Nanobody variants against a Rhodobacterales arginine transporter

The target is an arginine transporter from Rhodobacterales, possibly a single domain of it. The site is mostly helical, with a few loop residues, and mixes hydrophobic and polar side chains.

Target sequence: MRFPLIAATAALILTTAVAAEAGPVSRACLASDSKARSYALCRCLQQVANQTLDRSDQRLAAKIFRKPQMAQDIKMSDSRSHEVFWTKYKSFGATASRSCS

Starting nanobody (VHH): QVQLQESGGGLVQPGGSLRLSCAASGFTFSNPWMSWVRQAPGEGREWVSSISYSGGRTYYADSVKGRFTIARDNVKNTLYLLMDSLKSDDTAVYYCARALVPYADESWGQGTQVTVSS

Numbering runs sequentially along each chain and follows no antibody scheme. All structures and binding effects here are computed, and none is measured. Each variant is made from, and compared with, the parent sequence, meaning the best design so far.

1. R98→D reverses the charge of a CDR3 residue that only grazes target S97. The variant is predicted to bind worse and is set aside. It yields no reliable pose, so contacts cannot explain the loss.

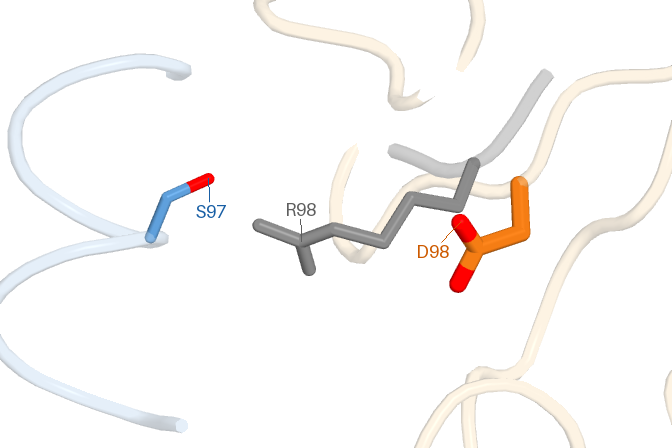
R98→D beside target S97, with the old side chain gray, the new one orange and the target blue. Dashes in these pictures mark polar contacts in a single prediction; the text counts only contacts that most of the models share.

2. Y53→N/L100→D replaces a CDR2 ring resting on target C29, D33 and L41, and a CDR3 leucine against target S97, C100 and S101. Predicted affinity decreases sharply, and the nanobody cannot be placed with confidence. Smaller polar groups probably give up useful packing, though neither mutation can be blamed alone.

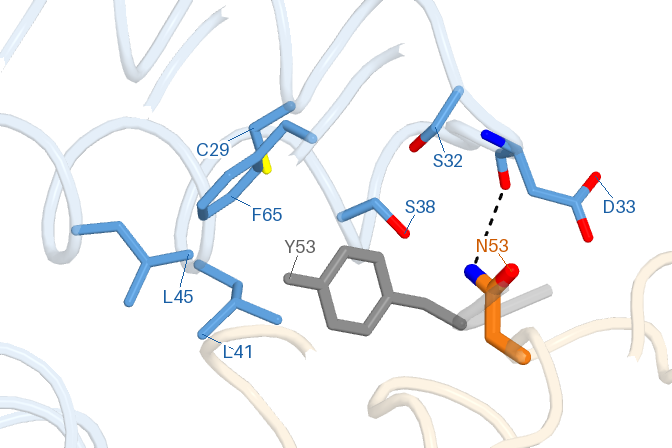
Y53→N among target C29, D33 and L41.

3. Y53→W enlarges the ring that meets target C29, D33 and L41. The modelled interaction is about as strong as before, so the parent sequence stays. Tryptophan keeps those partners and adds target C42, while binder S52 loses its hydrogen bond and packing with target S32. Gain and loss may cancel.

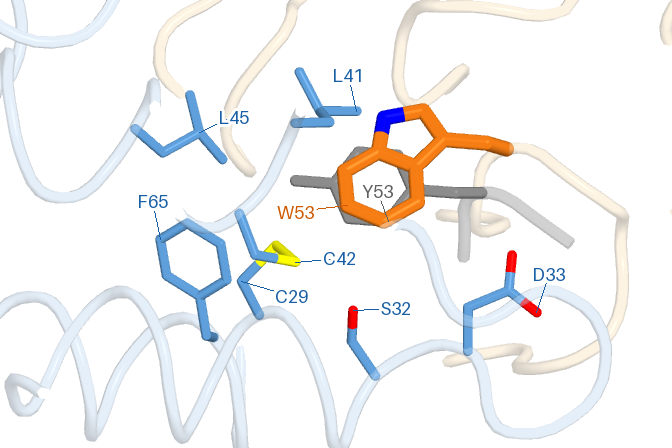
Y53→W with target C29, D33, L41 and C42.

4. N31→F/V101→F changes a CDR1 residue that brushes target L41 and S101, and a CDR3 valine seated among target L45, F65, Y89 and F92. The modelled interface deteriorates, and both mutations are dropped. Binder F31 finds no lasting partner, while F101 adds target V25. The pose shifts, and binder W33 and Y53 lose packing, which suggests that the larger ring fits at a cost elsewhere.

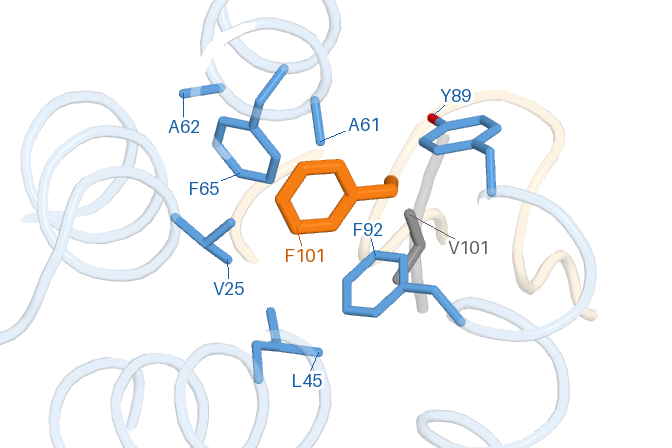
V101→F among target V25, L45, F65, Y89 and F92.

5. P32→F replaces a CDR1 proline that has no consistent target contact. Predicted affinity increases greatly, and this variant becomes the parent sequence. The ring lies against target S101, and the nanobody repositions. Binder S52 and the Y53 backbone gain hydrogen bonds to target D33, although contacts with target S32 and Q69 are lost. Both the added surface and the release of proline's backbone constraint may contribute.

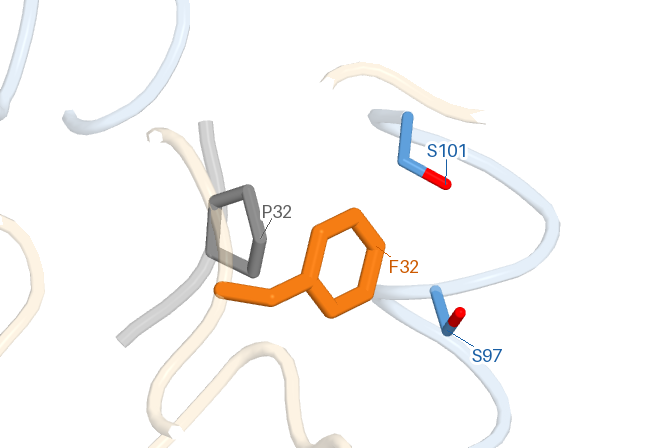
P32→F near target S97 and S101.

6. Y103→G removes a CDR3 ring lying against target P68, A71 and Q72. The variant is predicted to bind better and is carried forward. Glycine only skims target A71 and W86, but binder W33 gains target S32 and F65, and framework W47 regains target Q69. Two hydrogen bonds disappear, including one from binder R98 to target S97. Removing bulk may let the two tryptophans settle closer.

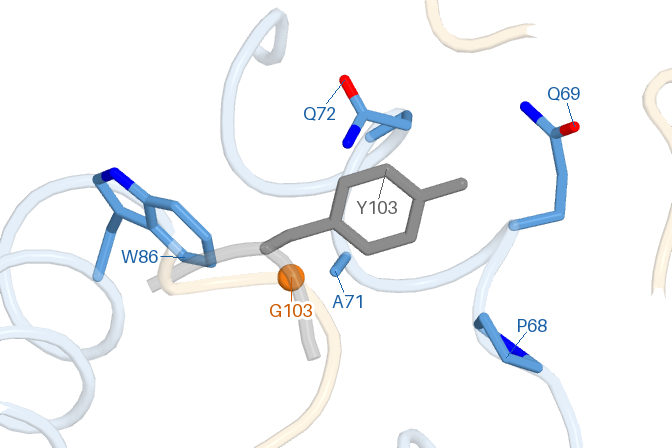
Y103→G with target P68, A71, Q72 and W86.

7. Y53→W is tried in the new parent sequence, where the tyrosine touches target D33 and L41. The modelled interaction gets weaker, so tyrosine stays. Tryptophan adds target C29, and binder W47 and L100 gain contacts, but binder W33 loses target F65. The contacts do not clearly explain the decline, though the contrast with variant 3 shows that a mutation's effect depends on its background.

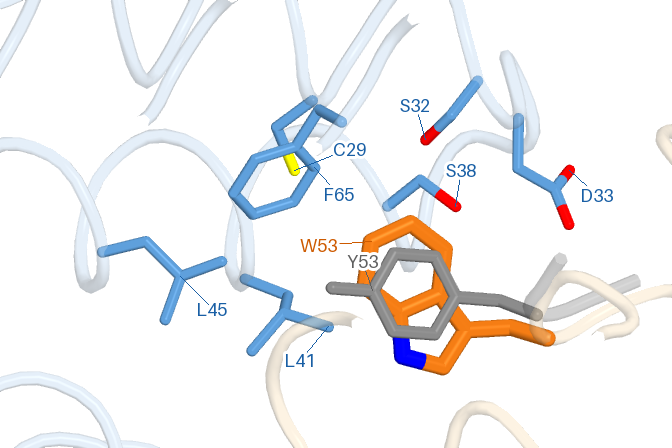
Y53→W beside target C29, D33, L41 and F65.

8. Y59→D/V101→W alters a CDR2 tyrosine on target P68 and the valine among target L45, F65, Y89 and F92. The modelled interface deteriorates severely, and the pair is discarded. Binder D59 still meets target P68, while W101 extends to target V25, A28 and A61, hydrogen-bonding to the A61 backbone. Binder W33, S52 and Y53 lose contacts at target S32 and D33. Crowding by tryptophan, a charge beside nonpolar proline, or both could be responsible.

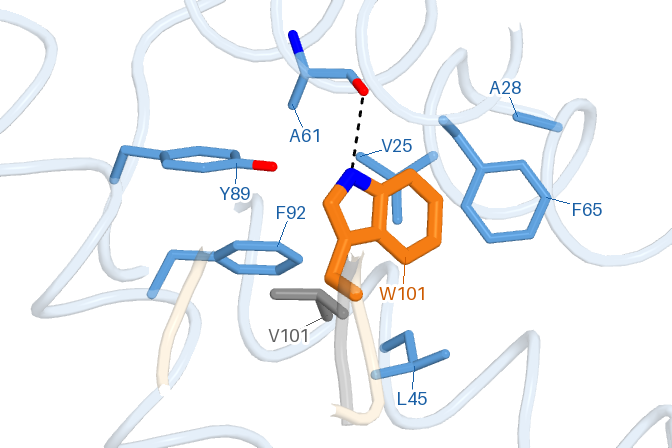
V101→W among target V25, A28, L45, A61 and F65.

9. N31→D/S54→R changes an asparagine at the fringe of target R37 and L41, and a CDR2 serine that hydrogen-bonds to target D33 through both side chain and backbone. Predicted affinity is essentially unchanged, and neither mutation is kept. Binder D31 grazes target L41, and R54 retains only the backbone bond. New bonds from the binder G55 and G56 backbones to target D33 may make up for the missing hydroxyl.

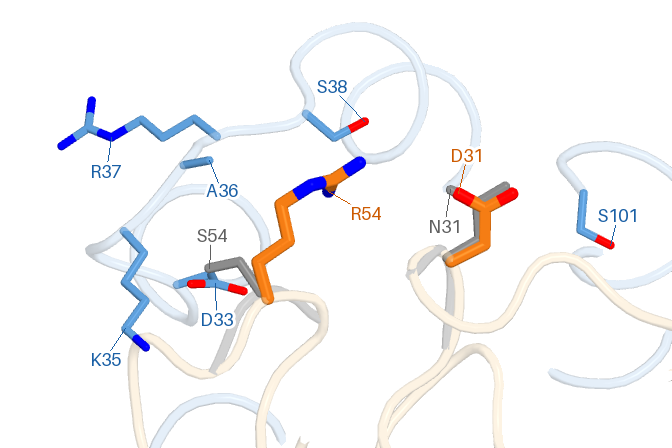
N31→D/S54→R with target D33, K35, R37 and S101.

10. S52→H/R57→M replaces two CDR2 residues that hydrogen-bond to the target backbone, at S32 and A31 respectively. This variant is predicted to bind worse and is not retained. Histidine bonds to target S32 and leans on S32 and D33, while methionine keeps arginine's packing on S32 without the A31 bond. Binder W33 and S54 also lose contacts, so the bulkier histidine may disturb its neighbours.

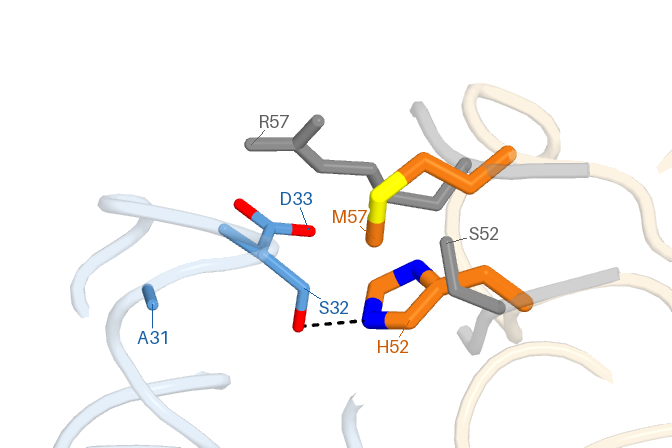
S52→H/R57→M along target A31, S32 and D33.

11. V101→M/P102→W changes the valine in the target's hydrophobic cluster and the adjacent proline, which rests on target I64 and F65 and bonds through its backbone to target Y89. The modelled interaction gets much weaker, leaving the parent sequence in place. No dependable pose emerges. One possibility is that this part of CDR3 needs compact side chains.

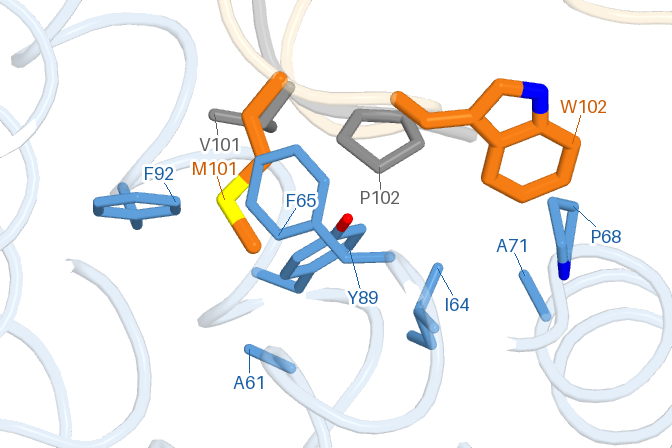
V101→M/P102→W near target I64, F65, Y89 and F92.

12. L100→M/D105→Y replaces a leucine now against target L41, L45, A96 and S101, and a CDR3 aspartate that no longer has a stable partner. The modelled interface improves, and both mutations enter the parent sequence. Methionine trades target L41 for S97, and tyrosine lightly touches target K75. Binder W47 and P102 gain target P68, and the W47 backbone bonds to target Q72. A more flexible side chain or the removal of an unpaired charge could help, but their effects are not separated.

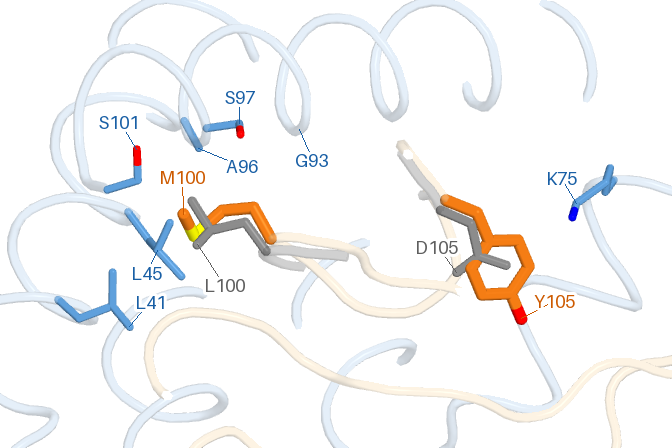
L100→M/D105→Y with target L45, K75, A96, S97 and S101.

13. R57→E reverses the charge of the residue that bonds to the target A31 backbone and lies on target S32. Predicted affinity holds level, and arginine stays. Glutamate keeps the S32 packing and bonds to target S34 instead, suggesting that positive charge is not essential here.

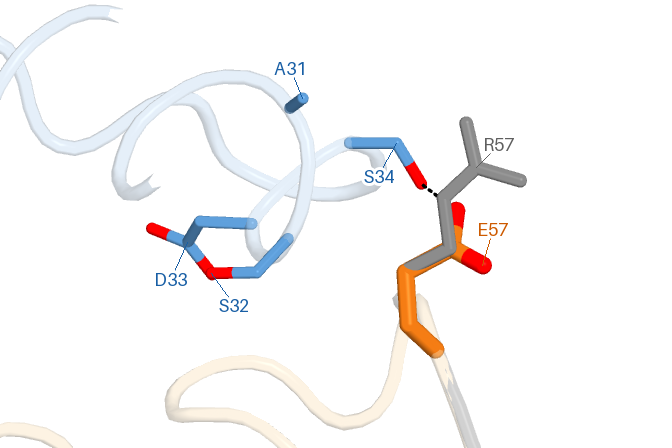
R57→E beside target A31, S32 and S34.

14. R57→S/M100→I shortens that same arginine and puts a branched residue where methionine meets target L45, A96, S97 and S101. The variant is predicted to bind about equally well and is not adopted. Serine bonds to the target S32 backbone, and isoleucine adds target L41, G93 and C100. Packing lost by binder W47, S52 and S54 may offset these gains.

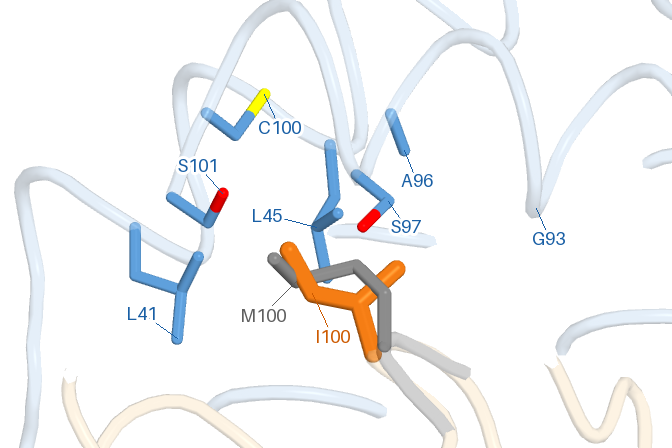
M100→I among target L41, L45, A96, S97 and C100.

15. F29→M/R57→S changes a CDR1 residue with no persistent target contact, together with the arginine at target A31 and S32. The modelled interaction hardly changes in strength, and the parent sequence stands. Binder M29 also lacks a partner, S57 bonds to and rests on target S32, and the binder G103 backbone bonds to target K75. A short polar residue appears sufficient at position 57.

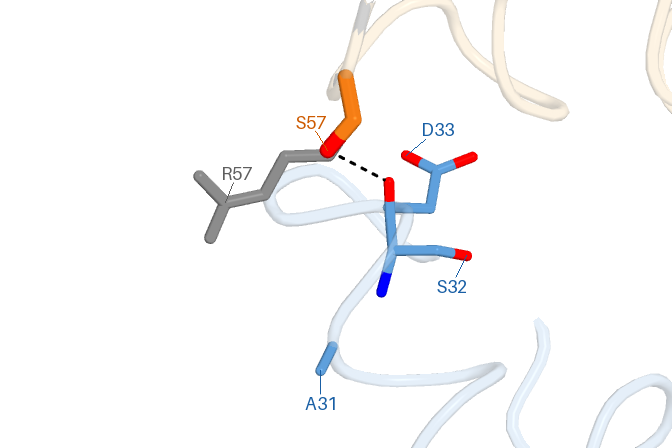
R57→S next to target A31, S32 and D33.

16. Y53→R/P102→W replaces the tyrosine on target D33 and L41, and the proline that engages target I64, F65, P68 and Y89. Predicted affinity decreases steeply, and both mutations are rejected. In a shifted pose, arginine bonds to target S97, while tryptophan lies on target S32 and F65 without the Y89 bond. Binder F32 and W33 lose packing. Both variants containing P102→W fare badly, which hints that proline shapes the loop, although neither isolates it.

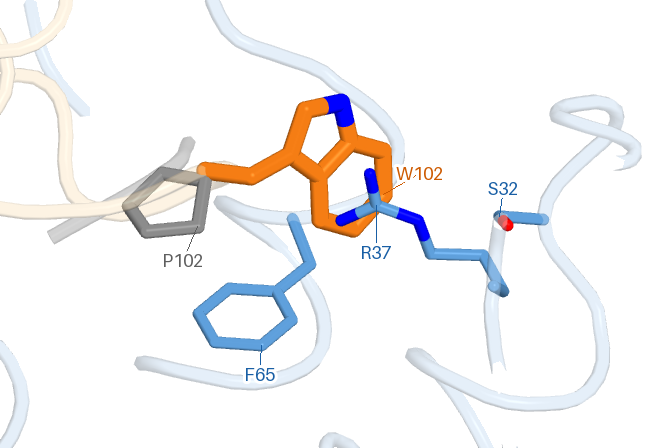
P102→W with target S32, R37 and F65, the old binder overlaid on the new pose.

17. R57→N puts a neutral amide in place of the arginine contacting target A31 and S32. Predicted affinity stays about the same, so the mutation is not carried forward. Asparagine bonds to the backbone of both target residues, consistent with a position that accepts several polar side chains.

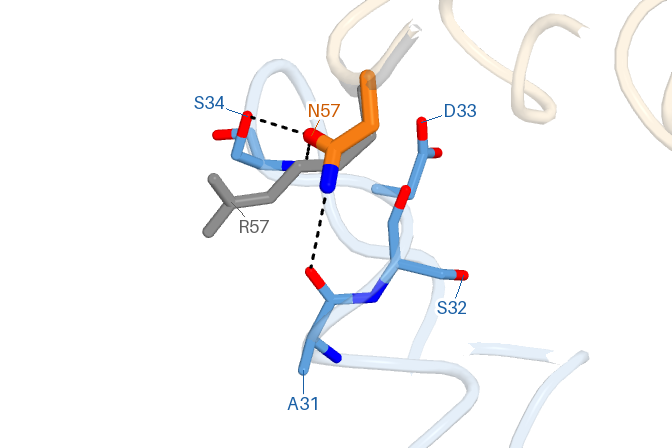
R57→N along target A31, S32, D33 and S34.

The best design overall is variant 12, which carries P32→F/L100→M/Y103→G/D105→Y. It is predicted to bind far better than the start, and its interface is modelled with confidence.

Final sequence: QVQLQESGGGLVQPGGSLRLSCAASGFTFSNFWMSWVRQAPGEGREWVSSISYSGGRTYYADSVKGRFTIARDNVKNTLYLLMDSLKSDDTAVYYCARAMVPGAYESWGQGTQVTVSS

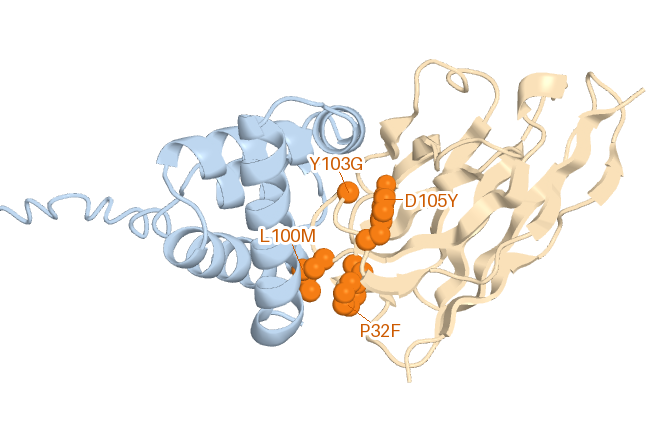
The final complex, with the target pale blue, the binder pale orange and side chains that differ from the start as orange spheres.

The predictions favor compact hydrophobic residues at the centre of CDR3. Binder V101 sits among target L45, F65, Y89 and F92, while P102 covers target I64, F65 and P68 and bonds through its backbone to Y89. Beside them, position 100 suits a nonpolar chain such as methionine or isoleucine, and glycine is preferred to tyrosine at 103. In CDR1, phenylalanine at 32 gives the largest predicted gain. Binder W33, W47 and Y59 supply aromatic packing around target P68.

Along target A31 to D33, the models favor hydrogen bonding from CDR2, with serines at 52 and 54 flanking a tyrosine at 53. Position 57 tolerates polar residues of varied length and charge. Changes to avoid are aspartate at 98 and, on the evidence of paired mutations, bulky residues at 101 or 102, nonaromatic polar residues at 53, and aspartate at 59 or 100. Extra contacts from a larger side chain often bring no predicted benefit when neighbouring residues lose theirs.